Target, a head-tail adaptor protein: MNTQKTTVSFETFNDGLVSIHLIDDDGNAGQIRGKFRYAEKTVGAARYYEAMTAKIQVDRLIRIQYQEWLTTEYLAVIHGRVYEISQVQMIPDSLPKTSALSLHLARQREVADGIL

Starting design, a 71-residue minibinder: SEKEEIVRKVGRKILRKLRASEDLEIINANKHDDGSIYAMVAYLDKDGEPSGLAFDVDEDLEPFIQTIFPI

Folding the sequences together gives this model.
Amino acid sequence: MNTQKTTVSFETFNDGLVSIHLIDDDGNAGQIRGKFRYAEKTVGAARYYEAMTAKIQVDRLIRIQYQEWLTTEYLAVIHGRVYEISQVQMIPDSLPKTSALSLHLARQREVADGIL
Amino acid sequence: SEKEEIVRKVGRKILRKLRASEDLEIINANKHDDGSIYAMVAYLDKDGEPSGLAFDVDEDLEPFIQTIFPI
């Protein structure tokens, strides 16, 4: 047990729960594909300016456990608010393997009726 | 704490099903507003290798495994 305390730093996801949704035919958050614990991270100046150069908006940056299927084709929902996923980046050398998701609030999208 | 006792109890049940050592170390435990607990523990797997387990426990003490990873 003590050897695990020397240089190893664990990614932990203590800031809440995010659900990942397929986009339905109306452009809303449809069927849930997975729910993950997330950690909120600060959008740094470099990432902010990279987003502005690419003409995309990043409102939030979260980290979750890595999922191979997770791409920008999905929507993220936190506390009933729908976000577009602008970017998914694997964090090198993370333990457990971790993805960073760049999120943009999609004020005109809703969680579809009947999705819990 | 009560949170840690729940994590140990549920964690050992998961480890038993994995045929791993039930001797675990809590890396992280956090109780959320909906009453659920998110936890991460270190343990030795069935081959004696160090591993991590991240899981949720709901209000009914039902576990959900988030991930298992080698350390």
């Amino acid at each position: 047990m003590n050897t695990q305390k020397t240089t190893v730093s664990f990614e932990t996801f203590n800031d809440g729960l995010v659900s990942i949704h397929l986009i339905d035919d109306d452009g809303n958050a449809g069927q849930i594909r997975g729910k993950f614990r997330y950690a909120e991270k600060t959008v740094g100046a470099a990432r902010y300016y990279e987003a502005m150069t690419a003409k995309i908006q990043v409102d939030r940056l979260i980290r979750i456990q890595y999922q191979e299927w997770l791409t920008t084709e999905y929507l993220a929902v936190i506390h009933g608010r729908v976000y577009e996923i602008s970017q998914v980046q694997m964090i090198p050398d993370s333990l457990p393997k971790t993805s960073a998701l760049s999120l943009h609030l999609a004020r005109q999208r809703e969680v579809a009726d009947g999705i819990l | 704490s009560e949170k840690e006792e729940i994590v140990r109890k549920v964690g050992r049940k998961i480890l038993r099903k994995l045929r791993a050592s039930e001797d675990l170390e809590i890396i992280n435990a956090n109780k959320h507003d909906d009453g659920s607990i998110y936890a991460m523990v270190a343990y030795l797997d069935k081959d004696g290798e160090p591993s991590g387990l991240a899981f949720d426990v709901d209000e009914d003490l039902e576990p959900f495994i988030q991930t298992i990873f080698p350390i």

The site on the target includes a loop running from Phe10 to Asn14, strand residues such as Arg37 and Gln65, and another loop bearing Leu95 and Pro96. The binder meets it mainly with side chains from four strands.

All structures and effects on binding here come from computer modelling, not measurement. Each mutant is made from and compared with the current lead, the best design so far.

## Mutant 1

The binder's Thr67, on strand 4, rests against target Pro96. What does T67S do?

Result: Computed binding goes down. Serine hydrogen-bonds to target Gln65 but leaves Pro96, suggesting that the bond does not repay the loss of threonine's methyl group.

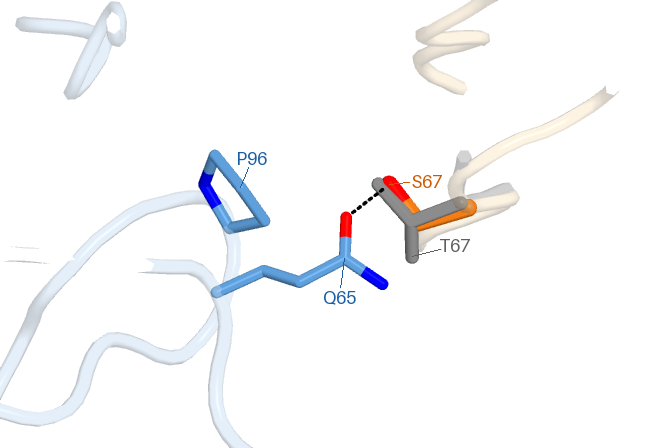
T67S beside target Gln65 and Pro96, with the old side chain gray, the new one orange and target residues blue. Dashes in these pictures mark polar contacts in a single prediction; the discussion ignores those that don't recur across predictions.

## Mutant 2

On strand 1, binder Asn30 touches target Asn14 and hydrogen-bonds to its backbone. How does N30K fare?

Result: Computed binding goes up, and this becomes the current lead. Lysine still touches Asn14 without the hydrogen bond, and binder Met40 leaves target Thr12. These contacts do not explain the gain.

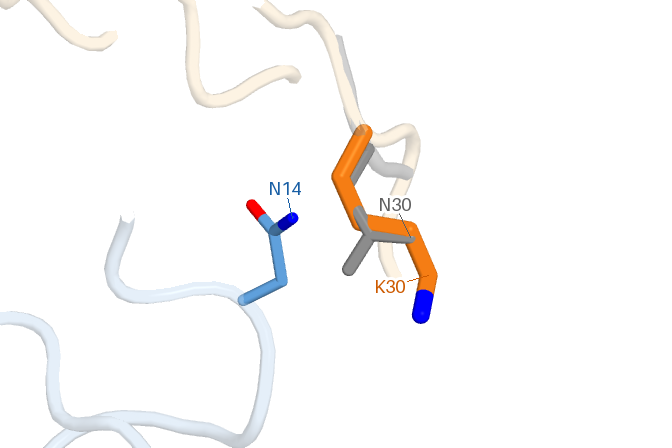
N30K beside target Asn14.

## Mutant 3

Binder Phe69, on strand 4, lies against target Phe10, Leu95 and Pro96. What follows from F69L?

Result: The edit is predicted to be very harmful. The binder can no longer be placed reliably. This hydrophobic patch probably needs the broad ring that leucine lacks.

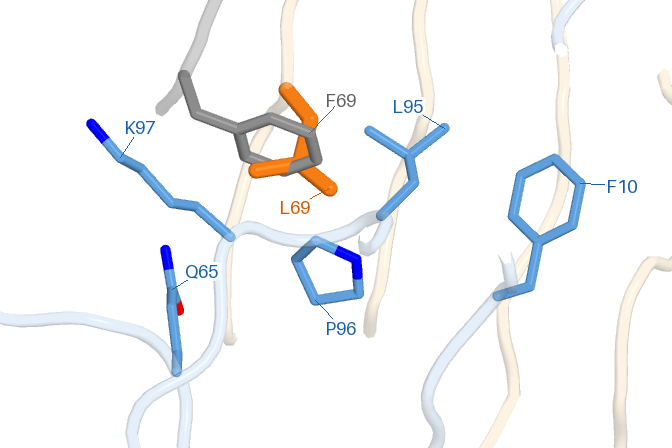
F69L with target Phe10, Leu95 and Pro96.

## Mutant 4

Binder His32, on strand 1, contacts target Asn14 and Arg37, hydrogen-bonding to the latter. What is the effect of H32F?

Result: Predicted to be helpful, the edit joins N30K in the current lead. Phenylalanine gives up the hydrogen bond, keeps both neighbours and reaches target Gly16. Ring packing seems to matter more here than that bond.

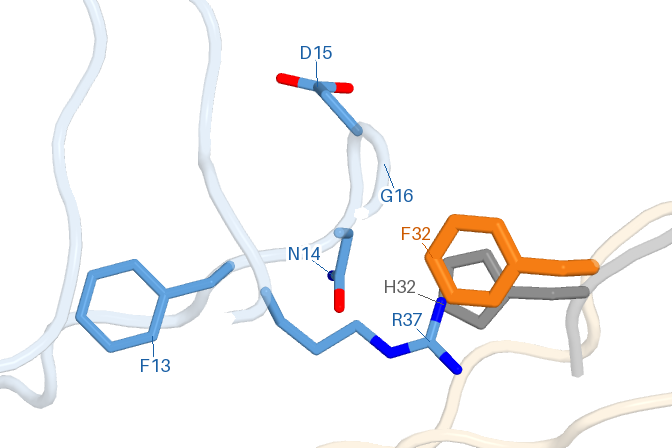
H32F with target Asn14, Gly16 and Arg37.

## Mutant 5

On strand 1, binder Asn28 touches target Thr12 and hydrogen-bonds to target Asn14, which binder Lys30 also touches. What does N28D/K30R do?

Result: Computed binding drops sharply. Yet Asp28 adds a hydrogen bond to Thr12, while Arg30 bonds to the Asn14 backbone and forms a salt bridge with target Asp15. Stripping water from the new carboxylate may be costly, but neither edit is tested alone.

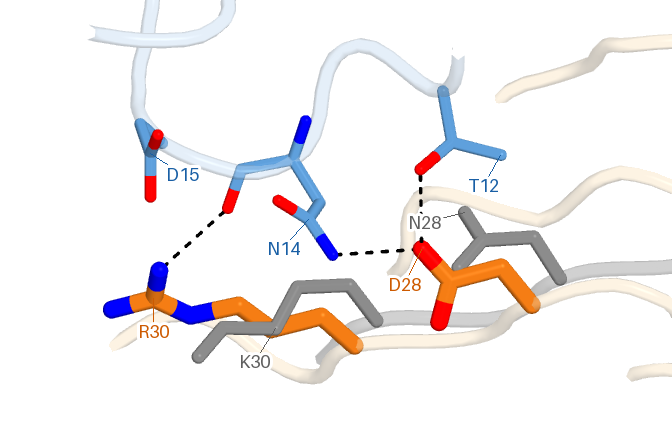
N28D/K30R with target Thr12, Asn14 and Asp15.

## Mutant 6

Binder Met40, on strand 2, sits against target Phe10 and Pro96. How does M40Q compare?

Result: The edit is predicted to be harmless but no improvement, so the current lead stays. Glutamine instead touches target Thr12 and hydrogen-bonds to the target's Glu11 backbone, while binder Gln66 loses its backbone bond to target Gln65. Gains and losses apparently cancel.

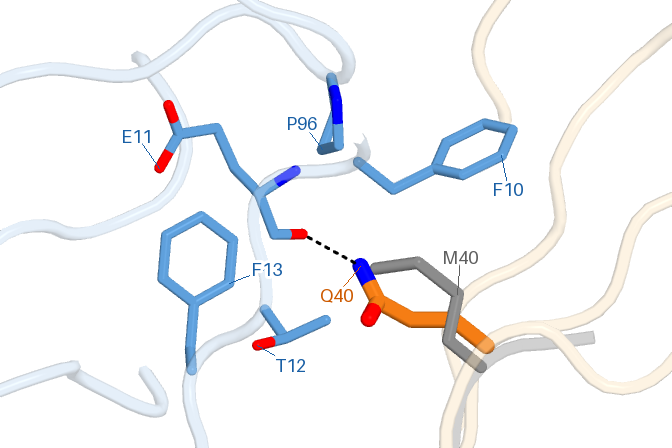
M40Q with target Phe10, Glu11, Thr12 and Pro96.

## Mutant 7

Binder Lys30 leans on target Asn14. What happens with K30L?

Result: Computed binding falls. Leucine still touches Asn14, and contacts form elsewhere. A polar side chain may simply be better suited beside the target's Asn14 and Asp15.

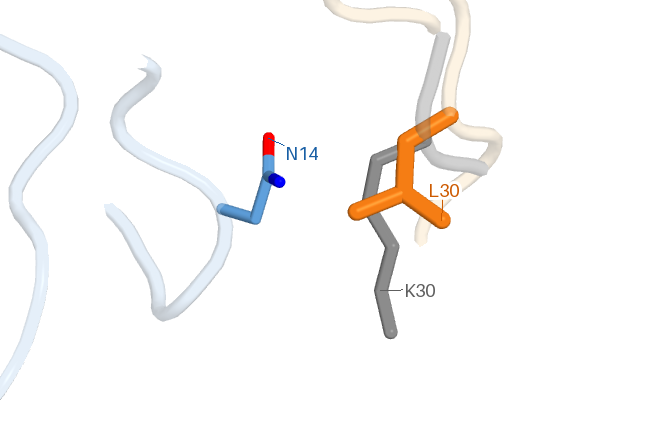
K30L beside target Asn14.

## Mutant 8

Binder Met40 spans target Phe10 and Pro96. What does M40H bring?

Result: Computed binding goes far down. Histidine keeps Phe10 but loses Pro96. Its rigid ring perhaps cannot reach the alternative partners that flexible glutamine finds.

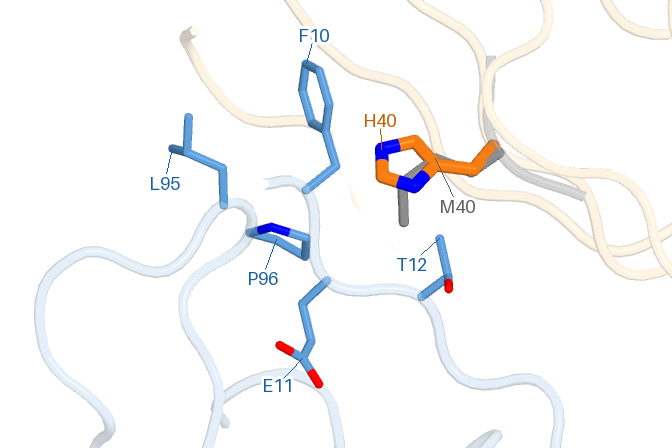
M40H with target Phe10 and Pro96.

## Mutant 9

Target Arg37 forms a hydrogen bond with binder Ser36 on strand 2 and a salt bridge with binder Asp56 on strand 3. How does S36Y/D56W fare?

Result: The pair is predicted to be very harmful. No dependable arrangement of the complex emerges. Lost charge pairing and crowding by the large rings are both plausible causes, and the edits cannot be judged separately.

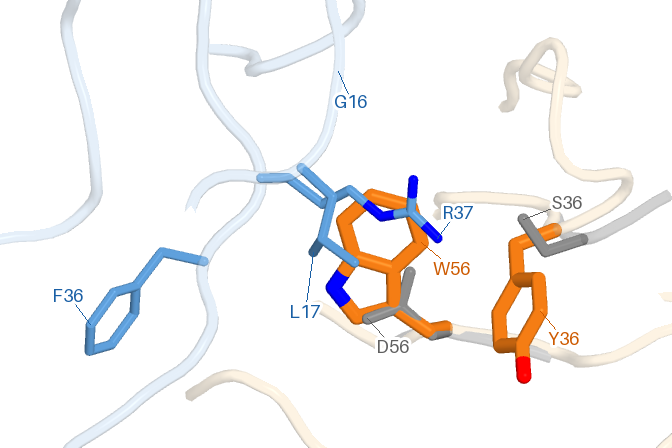
S36Y/D56W laid onto the earlier design's pose, near target Gly16, Leu17, Phe36 and Arg37.

## Mutant 10

Binder Tyr38, on strand 2, presses against target Phe13 and Arg37. What comes of Y38F?

Result: Computed binding falls steeply. The ring keeps both partners, while binder Met40 trades target Pro96 for Thr12. Only a hydroxyl is removed, and the contacts do not clearly explain so large a loss.

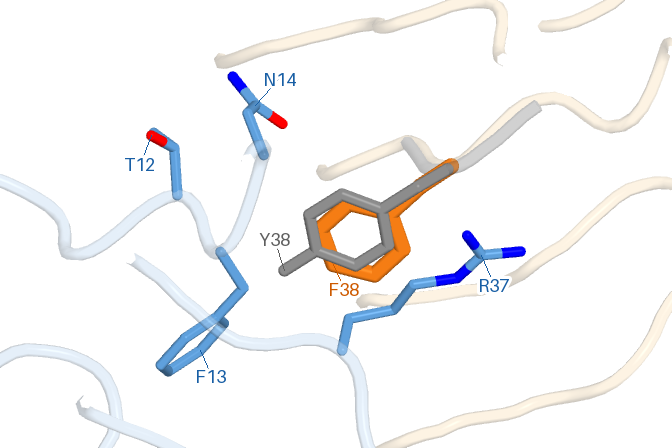
Y38F with target Thr12, Phe13, Asn14 and Arg37.

## Mutant 11

Binder Phe32 covers target Asn14, Gly16 and Arg37, while binder Pro70, on strand 4, grazes target Leu95. What does F32Y/P70V do?

Result: There is a large drop in computed binding. Tyr32 hydrogen-bonds to the Asn14 backbone but leaves Gly16, and Val70 still only brushes Leu95. The hydroxyl may displace the ring, or losing proline may loosen the strand.

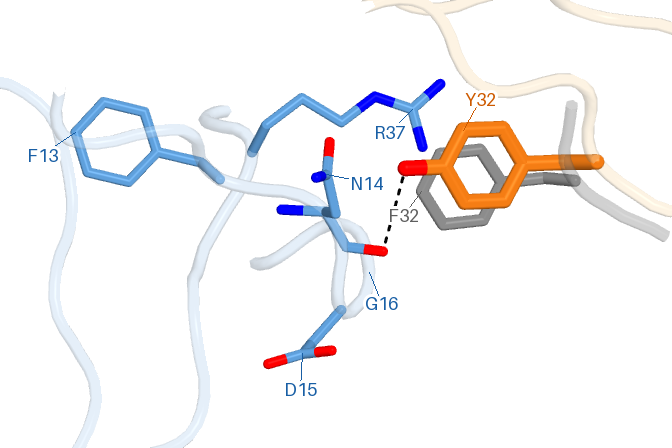
F32Y with target Asn14, Gly16 and Arg37.

## Mutant 12

The ring of binder Tyr38 meets target Phe13 and Arg37. What about Y38Q?

Result: This edit is predicted to do great harm. The binder's position becomes uncertain, probably because glutamine cannot offer those two side chains an aromatic face.

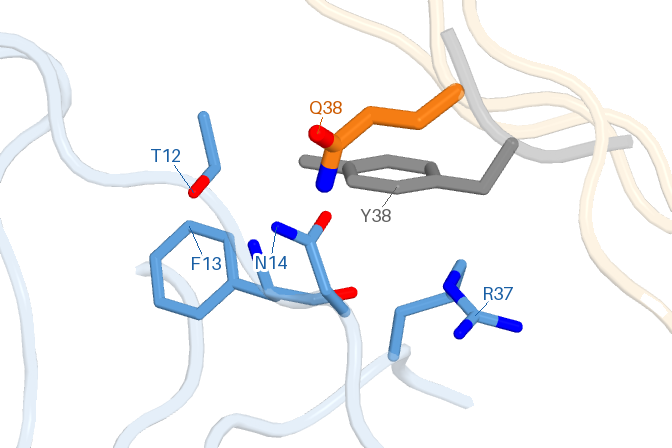
Y38Q with target Phe13 and Arg37.

## Mutant 13

Binder Ile27, on strand 1, touches target Phe10, and in the current lead binder Thr67 touches target Gln65. How does I27F/T67I turn out?

Result: Computed binding goes down sharply. Both contacts persist and Ile67 reaches target Phe36, but the binder shifts, its Gln66 losing the bond to target Gln65 and its Phe69 leaving target Leu95. Added bulk at either position could be responsible.

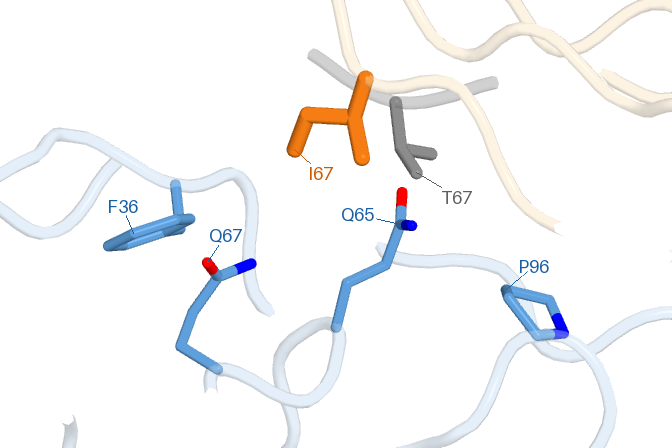
T67I with target Phe36 and Gln65.

## Mutant 14

The binder's C-terminal Ile71 rests on target Phe10. What does I71L change?

Result: The swap is predicted to be harmful. Leucine also touches Phe10, so the contacts give no explanation, though isoleucine's branching may fit better.

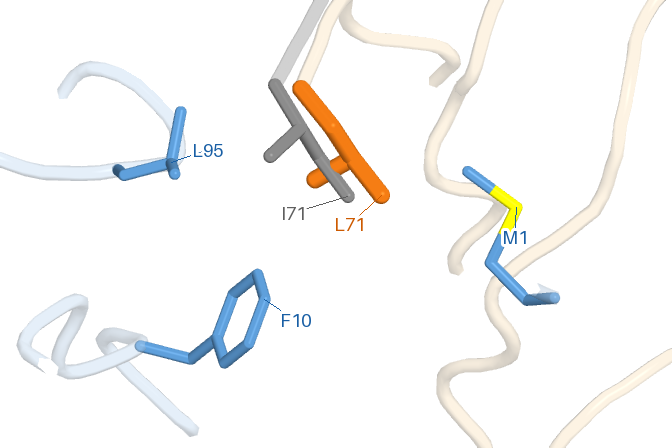
I71L with target Met1, Phe10 and Leu95.

## Mutant 15

Binder Phe32 lies across target Asn14, Gly16 and Arg37. What is the effect of F32L?

Result: Computed binding plunges. The modelling finds no trustworthy placement for the binder. Hydrophobicity alone seems insufficient here without a flat ring.

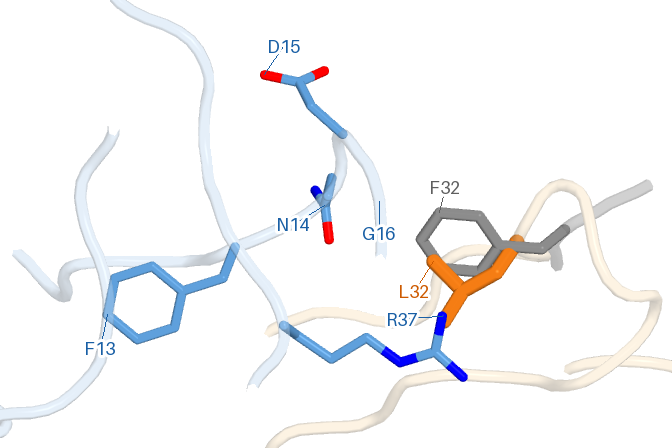
F32L laid onto the earlier design's pose, near target Asn14, Gly16 and Arg37.

## Mutant 16

Binder Tyr38 contacts target Phe13 and Arg37, whereas Asp47, in a binder loop, has no consistent partner on the target. How does Y38F/D47N fare?

Result: Computed binding goes up, and both edits enter the current lead. Phe38 keeps its partners as the binder shifts. Binder Met40 exchanges target Phe10 for Thr12 and Phe13, and binder Phe64 reaches target Gly34. The binder's Gln66 and Phe69 let go of target Gln65 and Leu95, respectively.

Since Y38F alone is predicted to be very harmful in the same background, D47N makes the difference. Removing a charge may favor the new position indirectly, but whether D47N would help alone is unknown.

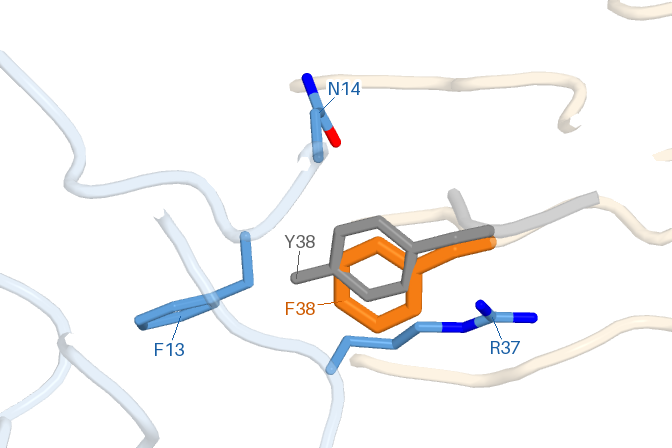
Y38F with target Phe13, Asn14 and Arg37.

## Mutant 17

Binder Lys30 still touches target Asn14. What does K30H do?

Result: Computed binding is about unchanged, and the current lead keeps lysine. Histidine touches Asn14 and hydrogen-bonds to its backbone. As histidine is mostly neutral, a full positive charge seems unnecessary here.

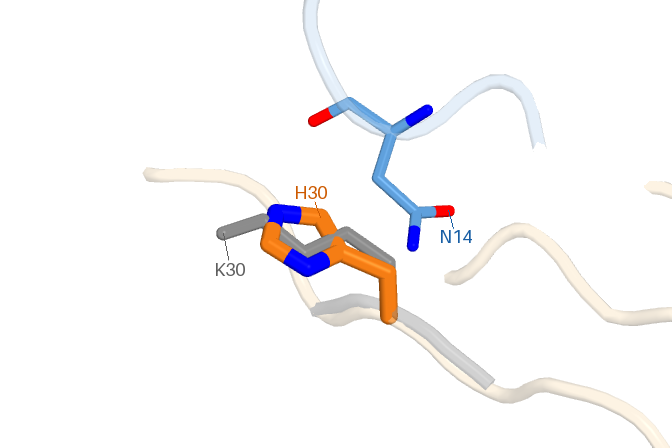
K30H beside target Asn14.

## What the predictions favor

The best design carries N30K/H32F/Y38F/D47N, and its computed binding is far above that of the start.

Its sequence: SEKEEIVRKVGRKILRKLRASEDLEIINAKKFDDGSIFAMVAYLDKNGEPSGLAFDVDEDLEPFIQTIFPI

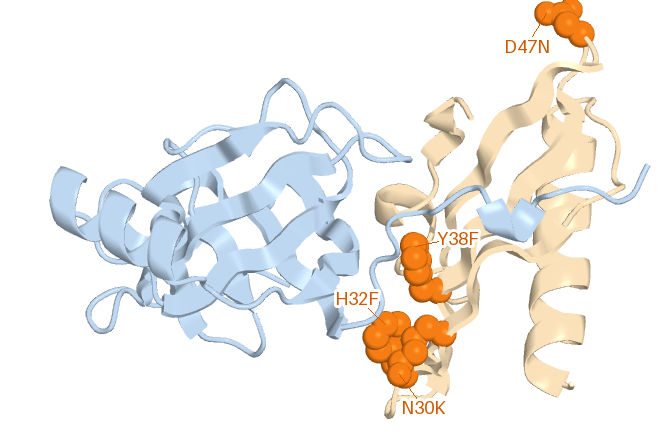
The final complex, with the target pale blue, the binder pale orange and the side chains changed by N30K/H32F/Y38F/D47N as orange spheres.

Around target Arg37, the predictions favor aromatic rings at binder positions 32 and 38, with Ser36 and Asp56 supplying a hydrogen bond and a salt bridge. Phenylalanine does best at 32, but beats tyrosine at 38 only alongside Asn47.

The target's Phe10 and Pro96 patch suits hydrophobic side chains, supplied by binder Ile27, Met40, Phe69 and Ile71, although glutamine is tolerated at 40. Target Asn14 suits polar partners: binder Asn28, and lysine or histidine at 30. In the final model, binder Thr67 hydrogen-bonds to target Gln65, and the unedited binder residues Leu61, Phe64 and Ile65 cover target Leu17 and Gly34 through Arg37.

The predictions disfavor removing the rings at binder positions 32, 38 or 69 and enlarging 36 and 56 together, as well as histidine at 40, serine at 67 and leucine at 30 or 71. Extra hydrogen bonds or salt bridges are no guarantee that computed binding will rise.